Scientist: The target is bacterial serine acetyltransferase: MKKSIKSSFIYSFFKLSNYFATNNNKILRIFGIPIRILYKLIIEFIMSVEIPDKLKVGKNFNIYHGIGIVINANCIIGDNVSIRQNTTLGSKYDGGPCPKIGNNVDIGCNTVIIGDISIGDNVIIGAGSVVTKSFPDNCIIAGNPTRIIKELN

The starting minibinder is: DPSYSSEEYIFELFEALAKLTENPKNAVKVQAFTWKFLAALAEGGDPEAFRKILEEIRRILASQ

In silico complex, binder last:
């Protein structure tokens, strides 16, 4: 399925800004400041897609629709993670610890993942889930409160 | 191009620049083309300027 122009724009702008924001080369980080300012104004302030460009995320980060996503910059996200609209990754309280998301995680829309928790590898999170505890590798989880629906091999 | 507006070139440029970041060998090129893009924006967003930048990036990507 082809991504919408809007979703492709959000992802591409994030990827470019993230490249500069997380670069080990200080000169590249400085040259990136103008593009990072534009990212914050357009993507975060105007479009209401709160994905900070310094987010530590692995390869193949898939952002679908984008609107209403809120991610705390202190989250850590692995490879091949998909995230959808109206989804929150953050702390339970201001300044608190944030989730760590493993690899190959598919996050349904309208999901809340908060607290000092870890989500393992190969996890599918059903739409509308409220995830406040850690879950192991290889499962499908869903609900409020979230439970394991099915274990995978 | 009579069918392309400045906005359409801008979307394509973001996509092309994002793809350019995928190869670490392109670090200098990512910097250079990002600044060419920003300069073109600051000068009023001429579609022809965007088109020329986009074509250069696409040639590099096609060669890799």
């Amino acid at each position: 399925m082809k991504k919408s122009i809007k979703s492709s724009f959000i992802y591409s702008f994030f990827k470019l800004s993230n490249y500069f924001a997380t670069n080990n080369n200080k000169i590249l980080r400085i040259f990136g400041i103008p593009i990072r300012i534009l990212y914050k104004l357009i993507i975060e302030f105007i479009m209401s897609v709160e994905i900070p460009d310094k987010l530590k995320v692995g390869k193949n980060f898939n952002i679908y629709h984008g609107i209403g996503i809120v991610i705390n910059a202190n989250c850590i996200i692995g490879d091949n993670v998909s995230i959808r609209q109206n989804t929150t990754l953050g702390s339970k309280y201001d300044g608190g610890p944030c989730p760590k998301i493993g690899n190959n995680v598919d996050i349904g829309c309208n999901t809340v993942i908060i607290g000092d928790i870890s989500i393992g590898d190969n996890v599918i999170i059903g739409a509308g889930s409220v995830v406040t505890k850690s879950f192991p590798d290889n499962c499908i989880i869903a609900g409020n409160p979230t439970r394991i629906i099915k274990e995978l091999n | 191009d009579p069918s392309y507006s400045s906005e359409e070139y801008i979307f394509e440029l973001f996509e092309a620049l994002a793809k350019l970041t995928e190869n670490p060998k392109n670090a200098v090129k990512v910097q250079a083309f990002t600044w060419k893009f920003l300069a073109a924006l600051a000068e009023g967003g001429d579609p022809e300027a965007f088109r020329k930048i986009l074509e250069e990036i696409r040639r590099i990507l096609a060669s890799q």

Colleague: All structures and binding changes here are computed predictions, unconfirmed by measurement.

Scientist: What does E15→R/L38→Y do to the binder in the first trial?

Colleague: It is predicted to bind much more weakly, so the starting design remains the current lead. R15 only grazes target S12, as the glutamate does. Y38 turns leucine's marginal contacts into packing against target F31, P34 and I35 and a hydrogen bond to the F31 backbone. Binder W35 loses its own bond to that backbone, so the two rings may compete.

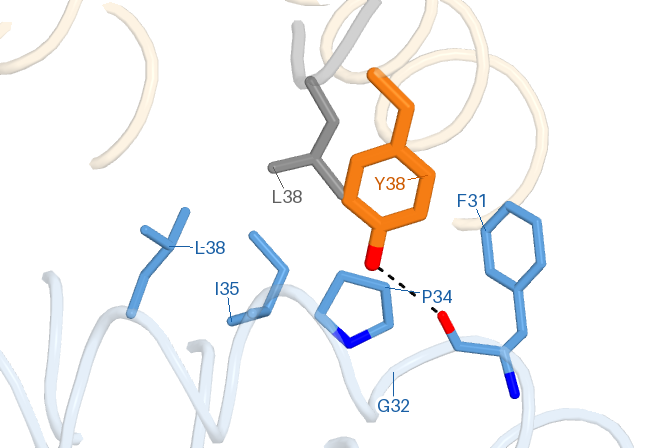
Binder L38→Y beside target F31, P34 and I35, with the old side chain gray, the new one orange and target residues blue. Here and below, any dashes link polar atoms that lie close in one sampled model; the discussion ignores those that don't recur across predictions.

Scientist: What about F11→V/W35→Y/A39→G?

Colleague: This is predicted to bind more tightly and becomes the current lead. On the binder's first helix, the smaller V11 still reaches target I5 and F9. On the second, Y35 keeps the packing and backbone hydrogen bond with target F31 but loses P34. Position 39 has no stable contact either way, and the contacts don't explain the gain.

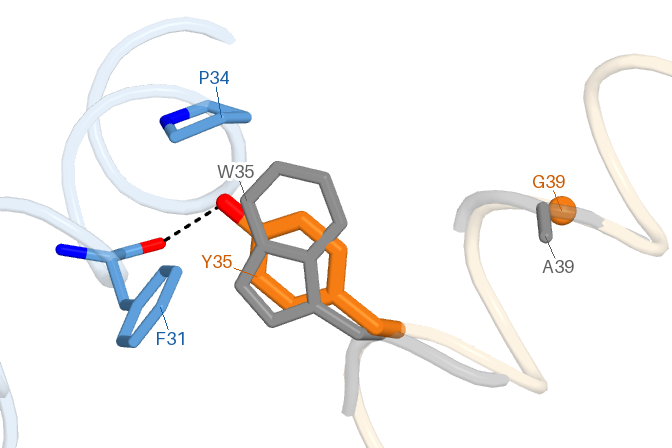
Binder W35→Y/A39→G, with target F31 and P34.

Scientist: And A18→V/Y35→R/L38→A?

Colleague: The prediction is much weaker binding. V18 adds target L16 to alanine's contacts with S12 and K15, but R35 only brushes target F31, and A38 loses leucine's faint contacts. The salt bridge from binder E22 to target K15 also disappears. Losing both that and the aromatic anchor at 35 may outweigh the added packing.

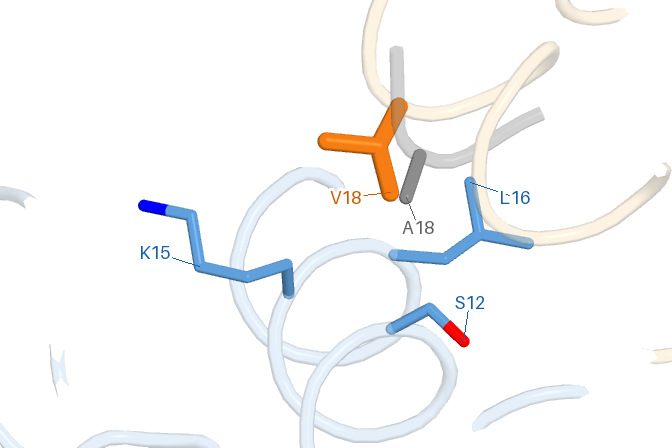
Binder A18→V beside target S12, K15 and L16.

Scientist: How does E15→H/V30→W fare?

Colleague: It is predicted to be very harmful. In the current lead, E15 skims target S8 and S12, and V30 rests against target Y19 and F20. The variant cannot be placed reliably, so crowding of those rings by tryptophan is only a guess.

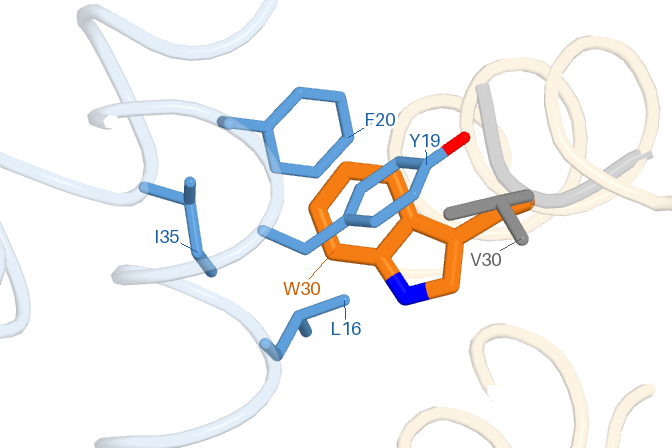
Binder V30→W, overlaid on the current lead's pose, near target L16, Y19 and F20.

Scientist: What happens with V11→H/A18→S?

Colleague: The variant is expected to bind far more weakly, with no dependable binding position. V11 normally meets target I5 and F9, while A18 sits against target S12 and K15. Both replacements are more polar, and burying polar groups without partners could be costly.

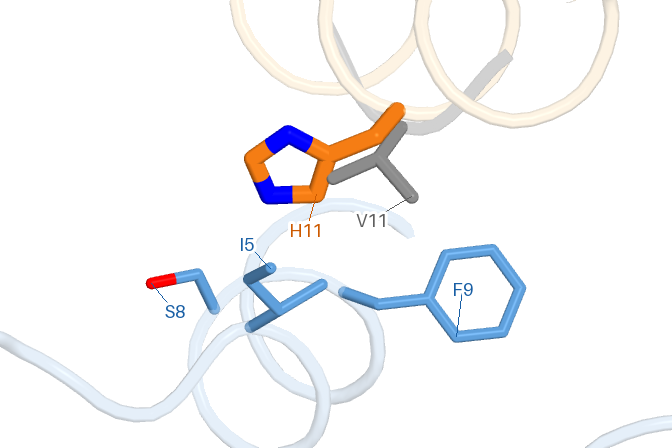
Binder V11→H beside target I5, S8 and F9.

Scientist: And T21→W/T34→M?

Colleague: That pair is predicted to be strongly harmful. The binder's T21 lies against target Y19, and its T34 against target F20. Larger side chains might not fit beside those rings, though the modelled complex is too uncertain to tell.

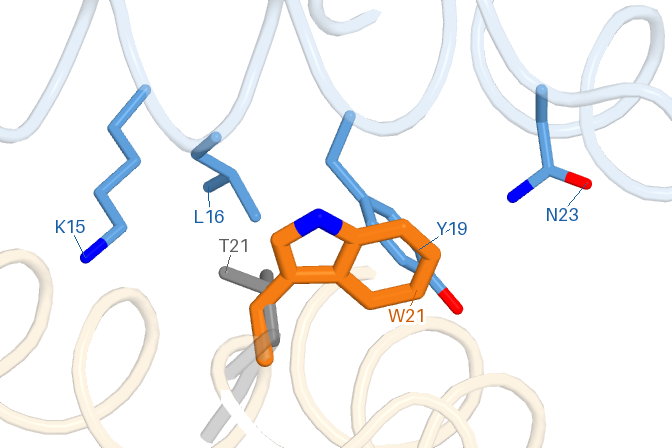
Binder T21→W, overlaid on the current lead's pose, near target K15, Y19 and N23.

Scientist: What does E7→A/Y35→W do?

Colleague: It is predicted to be helpful, and both substitutions carry forward. The restored tryptophan keeps tyrosine's packing and backbone hydrogen bond with target F31, and its larger ring system regains target P34. That plausibly helps, although A7 may contribute too, despite position 7 having no lasting target contact before or after.

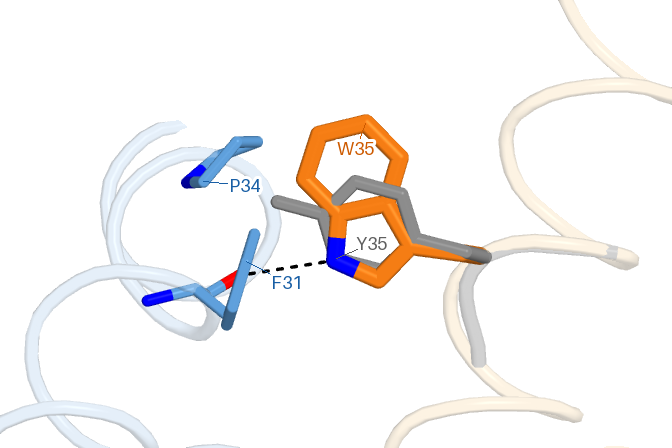
Binder Y35→W beside target F31 and P34.

Scientist: How about A18→W/L38→V?

Colleague: Much weaker binding is predicted. W18 keeps target K15 but loses S12, while binder V38 settles against target L38, which the leucine only grazes. The binder shifts, and its E15 hydrogen bond moves from target S8 to S12. Perhaps tryptophan is too bulky to lie where alanine does.

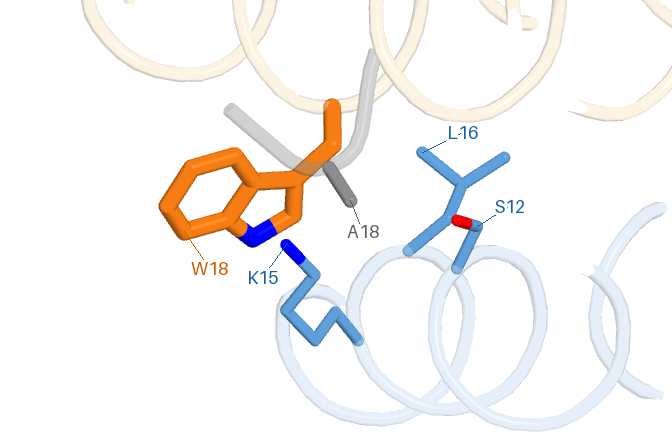
Binder A18→W beside target S12, K15 and L16.

Scientist: And the trial with E15→Y/T21→L/Q31→I?

Colleague: It is predicted to bind far more weakly. In the current lead, E15 hydrogen-bonds to target S8, T21 meets target Y19, and Q31 lies against target L28 and F31. Removing the carboxylate may cost that bond, but without a trustworthy structure the cause stays open.

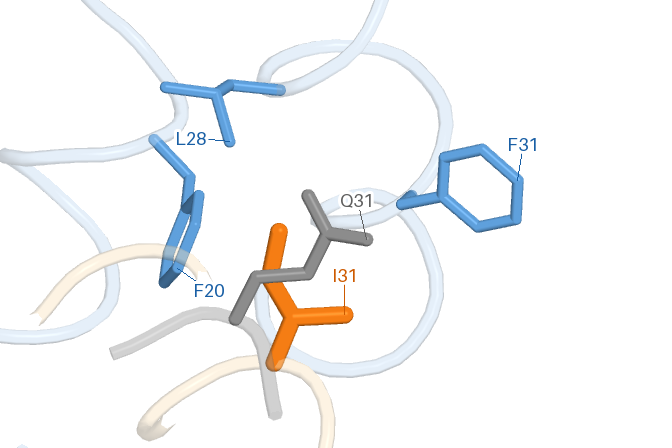
Binder Q31→I beside target F20, L28 and F31.

Scientist: What comes of F14→W/Q31→M?

Colleague: The pair is predicted to be very harmful. W14 touches target F9, F13, L16 and I35, just as phenylalanine does, and M31 keeps glutamine's partners, target L28 and F31. The contacts don't explain the loss; keeping the same neighbours need not mean fitting them equally well.

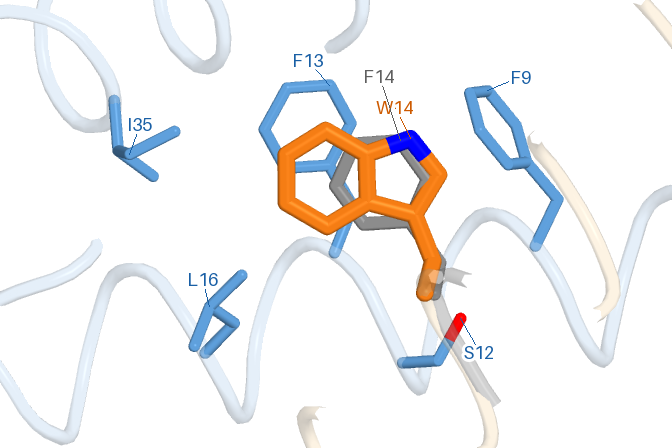
Binder F14→W among target F9, F13, L16 and I35.

Scientist: What about T21→V/Q31→V/F33→Y?

Colleague: Tighter binding is predicted, making this the current lead. V21 keeps target Y19 and adds K15, V31 keeps target F31 but gives up L28, and position 33 still has no steady contact. Target I35 gains binder L38 and loses binder F14. Swapping threonine's hydroxyl for a methyl may suit the tyrosine ring and lysine's hydrocarbon stem, but no substitution can be credited alone.

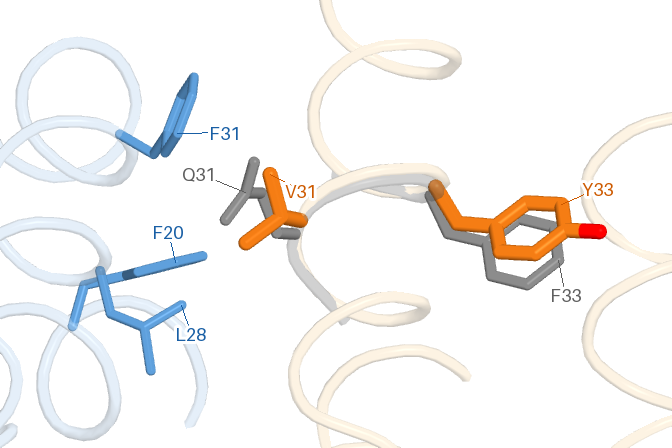
Binder Q31→V/F33→Y, with target F20, L28 and F31.

Scientist: How does E15→L/L17→I fare?

Colleague: It is expected to bind much more weakly, and its placement is uncertain. Leucine cannot make glutamate's side-chain hydrogen bond to target S8. Isoleucine branches closer to the backbone than leucine, which might disturb the fit of binder position 17 against target L16.

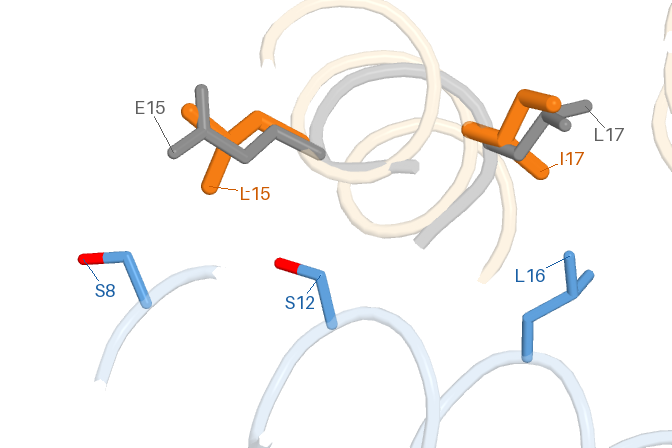
Binder E15→L/L17→I beside target S8, S12 and L16.

Scientist: And F14→M/A18→R/V31→I?

Colleague: These are predicted to be harmful. M14 keeps target F9 and F13 but trades L16 for S12, R18 adds target Y11, and I31 adds target L28. Meanwhile binder V11 loses target F9, and binder E15 loses its bond to target S8. The new contacts apparently fail to make up for those lost along the first helix.

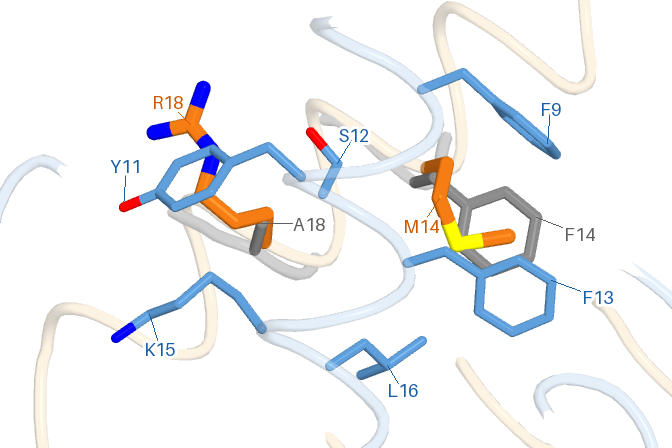
Binder F14→M/A18→R beside target F9, Y11, S12, F13 and L16.

Scientist: What does T34→V/W35→L do?

Colleague: The design is predicted to bind far more weakly. V34 adds target L16 to threonine's contacts with F20 and I35, but L35 has no stable hold on the target. Tryptophan's packing against target F31 and P34 and its hydrogen bond are all gone, which seems the likelier cause.

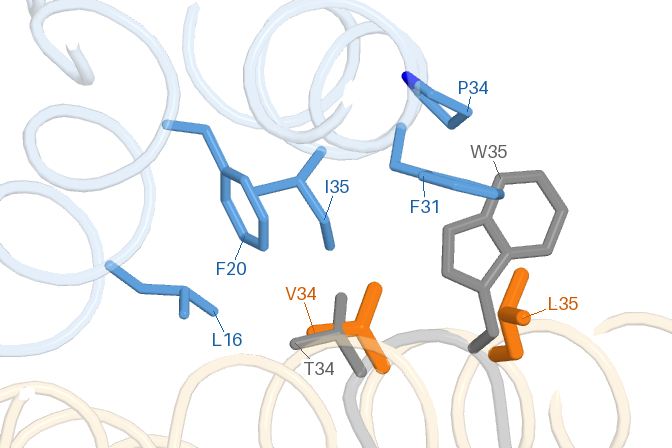
Binder T34→V/W35→L, with target L16, F20, F31, P34 and I35.

Scientist: How about A18→G/A27→R/W35→H?

Colleague: The combination is predicted to be highly harmful. G18 scarcely reaches target S12 and K15, and R27 retains only a glancing contact with target Y19. H35 meets target F31 but loses P34 and the backbone hydrogen bond. The smaller residues at 18 and 35 may loosen the grip of both helices.

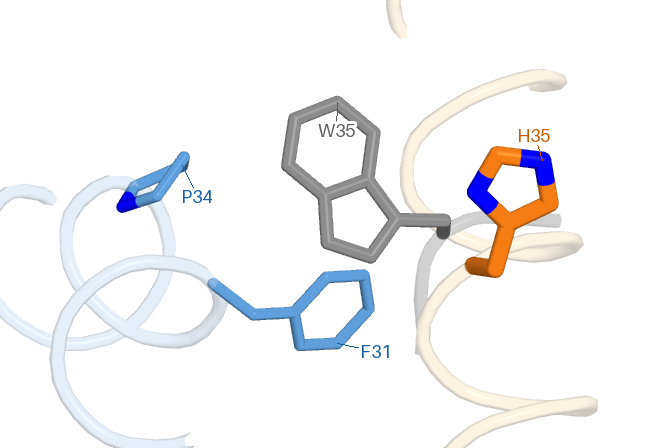
Binder W35→H beside target F31 and P34.

Scientist: And V31→L/W35→E?

Colleague: Weaker binding is predicted. L31 reaches target L28 as well as F31. E35 still touches target F31 but loses P34, and its carboxylate cannot donate tryptophan's hydrogen bond. The extra leucine packing may partly offset those losses.

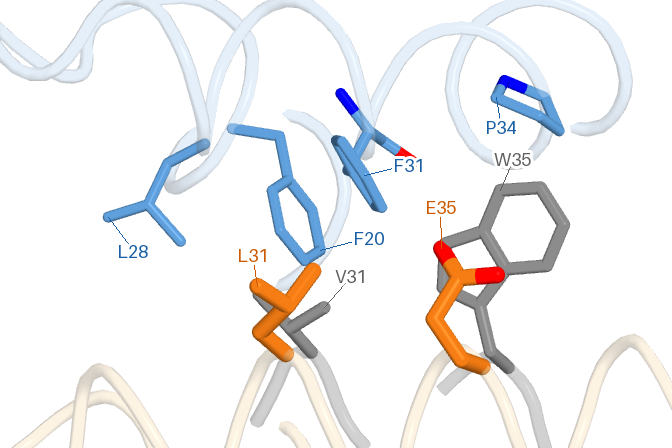
Binder V31→L/W35→E beside target L28, F31 and P34.

Scientist: What happens with F14→D/A18→N?

Colleague: It is predicted to bind much more weakly, and no reliable arrangement emerges. Aspartate would put a charge where binder F14 nestles among the hydrophobic target residues F9, F13 and L16, which is probably unfavorable. Asparagine adds polar bulk where alanine meets target S12 and K15.

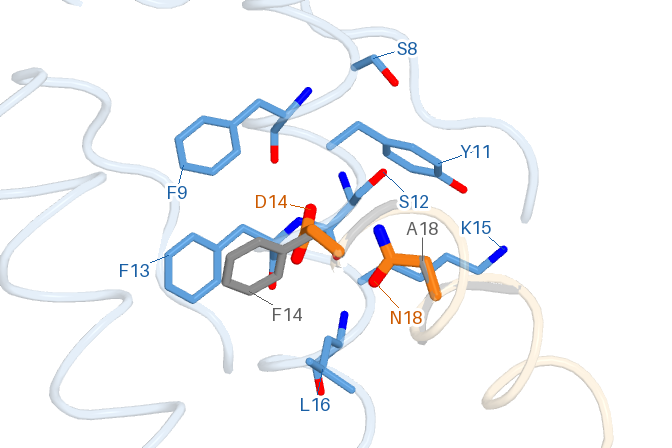
Binder F14→D/A18→N, overlaid on the current lead's pose, near target F9, S12, F13, K15 and L16.

Scientist: And A18→T/E22→M/W35→L?

Colleague: That is predicted to be very harmful, with the bound structure left uncertain. Methionine cannot form E22's salt bridge to target K15, and leucine cannot supply W35's hydrogen bond to target F31. Threonine might also crowd target S12 and K15.

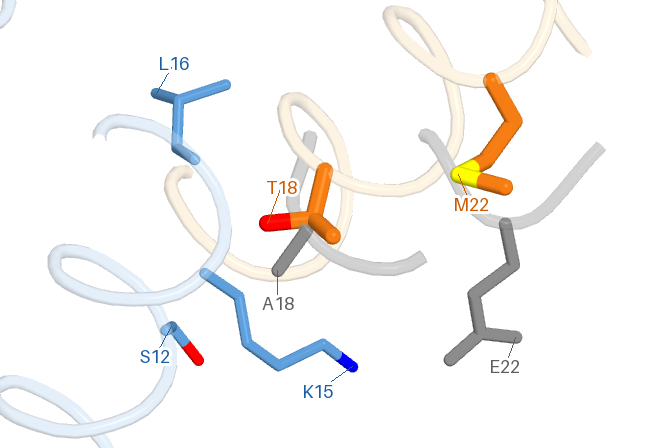
Binder A18→T/E22→M beside target S12, K15 and L16.

Scientist: Which design comes out best overall?

Colleague: The one carrying E7→A/F11→V/T21→V/Q31→V/F33→Y/A39→G, with its original W35 restored. It is predicted to bind far more tightly than the start, through a confidently modelled interface.

Its sequence is: DPSYSSAEYIVELFEALAKLVENPKNAVKVVAYTWKFLGALAEGGDPEAFRKILEEIRRILASQ

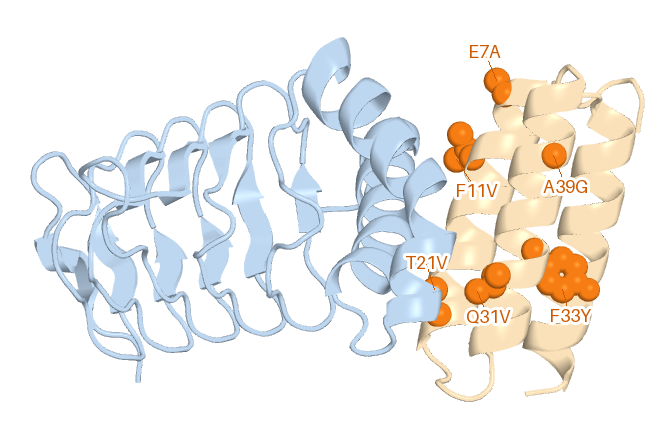
The whole final complex, with the target pale blue, the binder pale orange and side chains that differ from the start as orange spheres.

Scientist: So what does this target want from a binder?

Colleague: The predictions favor two helices presenting a mostly hydrophobic face, though every trial mixes substitutions, so single-position preferences are inferences. On the first helix, they favor phenylalanine at 14 against target F9, F13 and L16, leucine at 17 against target L16, and alanine at 18 against target S12 and K15. Compact valines suit 11, by target I5 and F9, and 21, by target K15 and Y19. Glutamates at 15 and 22 supply a hydrogen bond to target S8 and a salt bridge to target K15.

On the second helix, they favor modest side chains, V30, V31 and T34, against the target's aromatic Y19, F20 and F31, with binder L38 covering target P34 and I35. Position 35 does best with an aromatic side chain that hydrogen-bonds to the target F31 backbone, as tryptophan and tyrosine do.

They disfavor designs that replace binder F14, E15 or A18, lose the hydrogen bond at 35, or put large rings at 21, 30 or 38. Extra contacts alone do not ensure tighter predicted binding.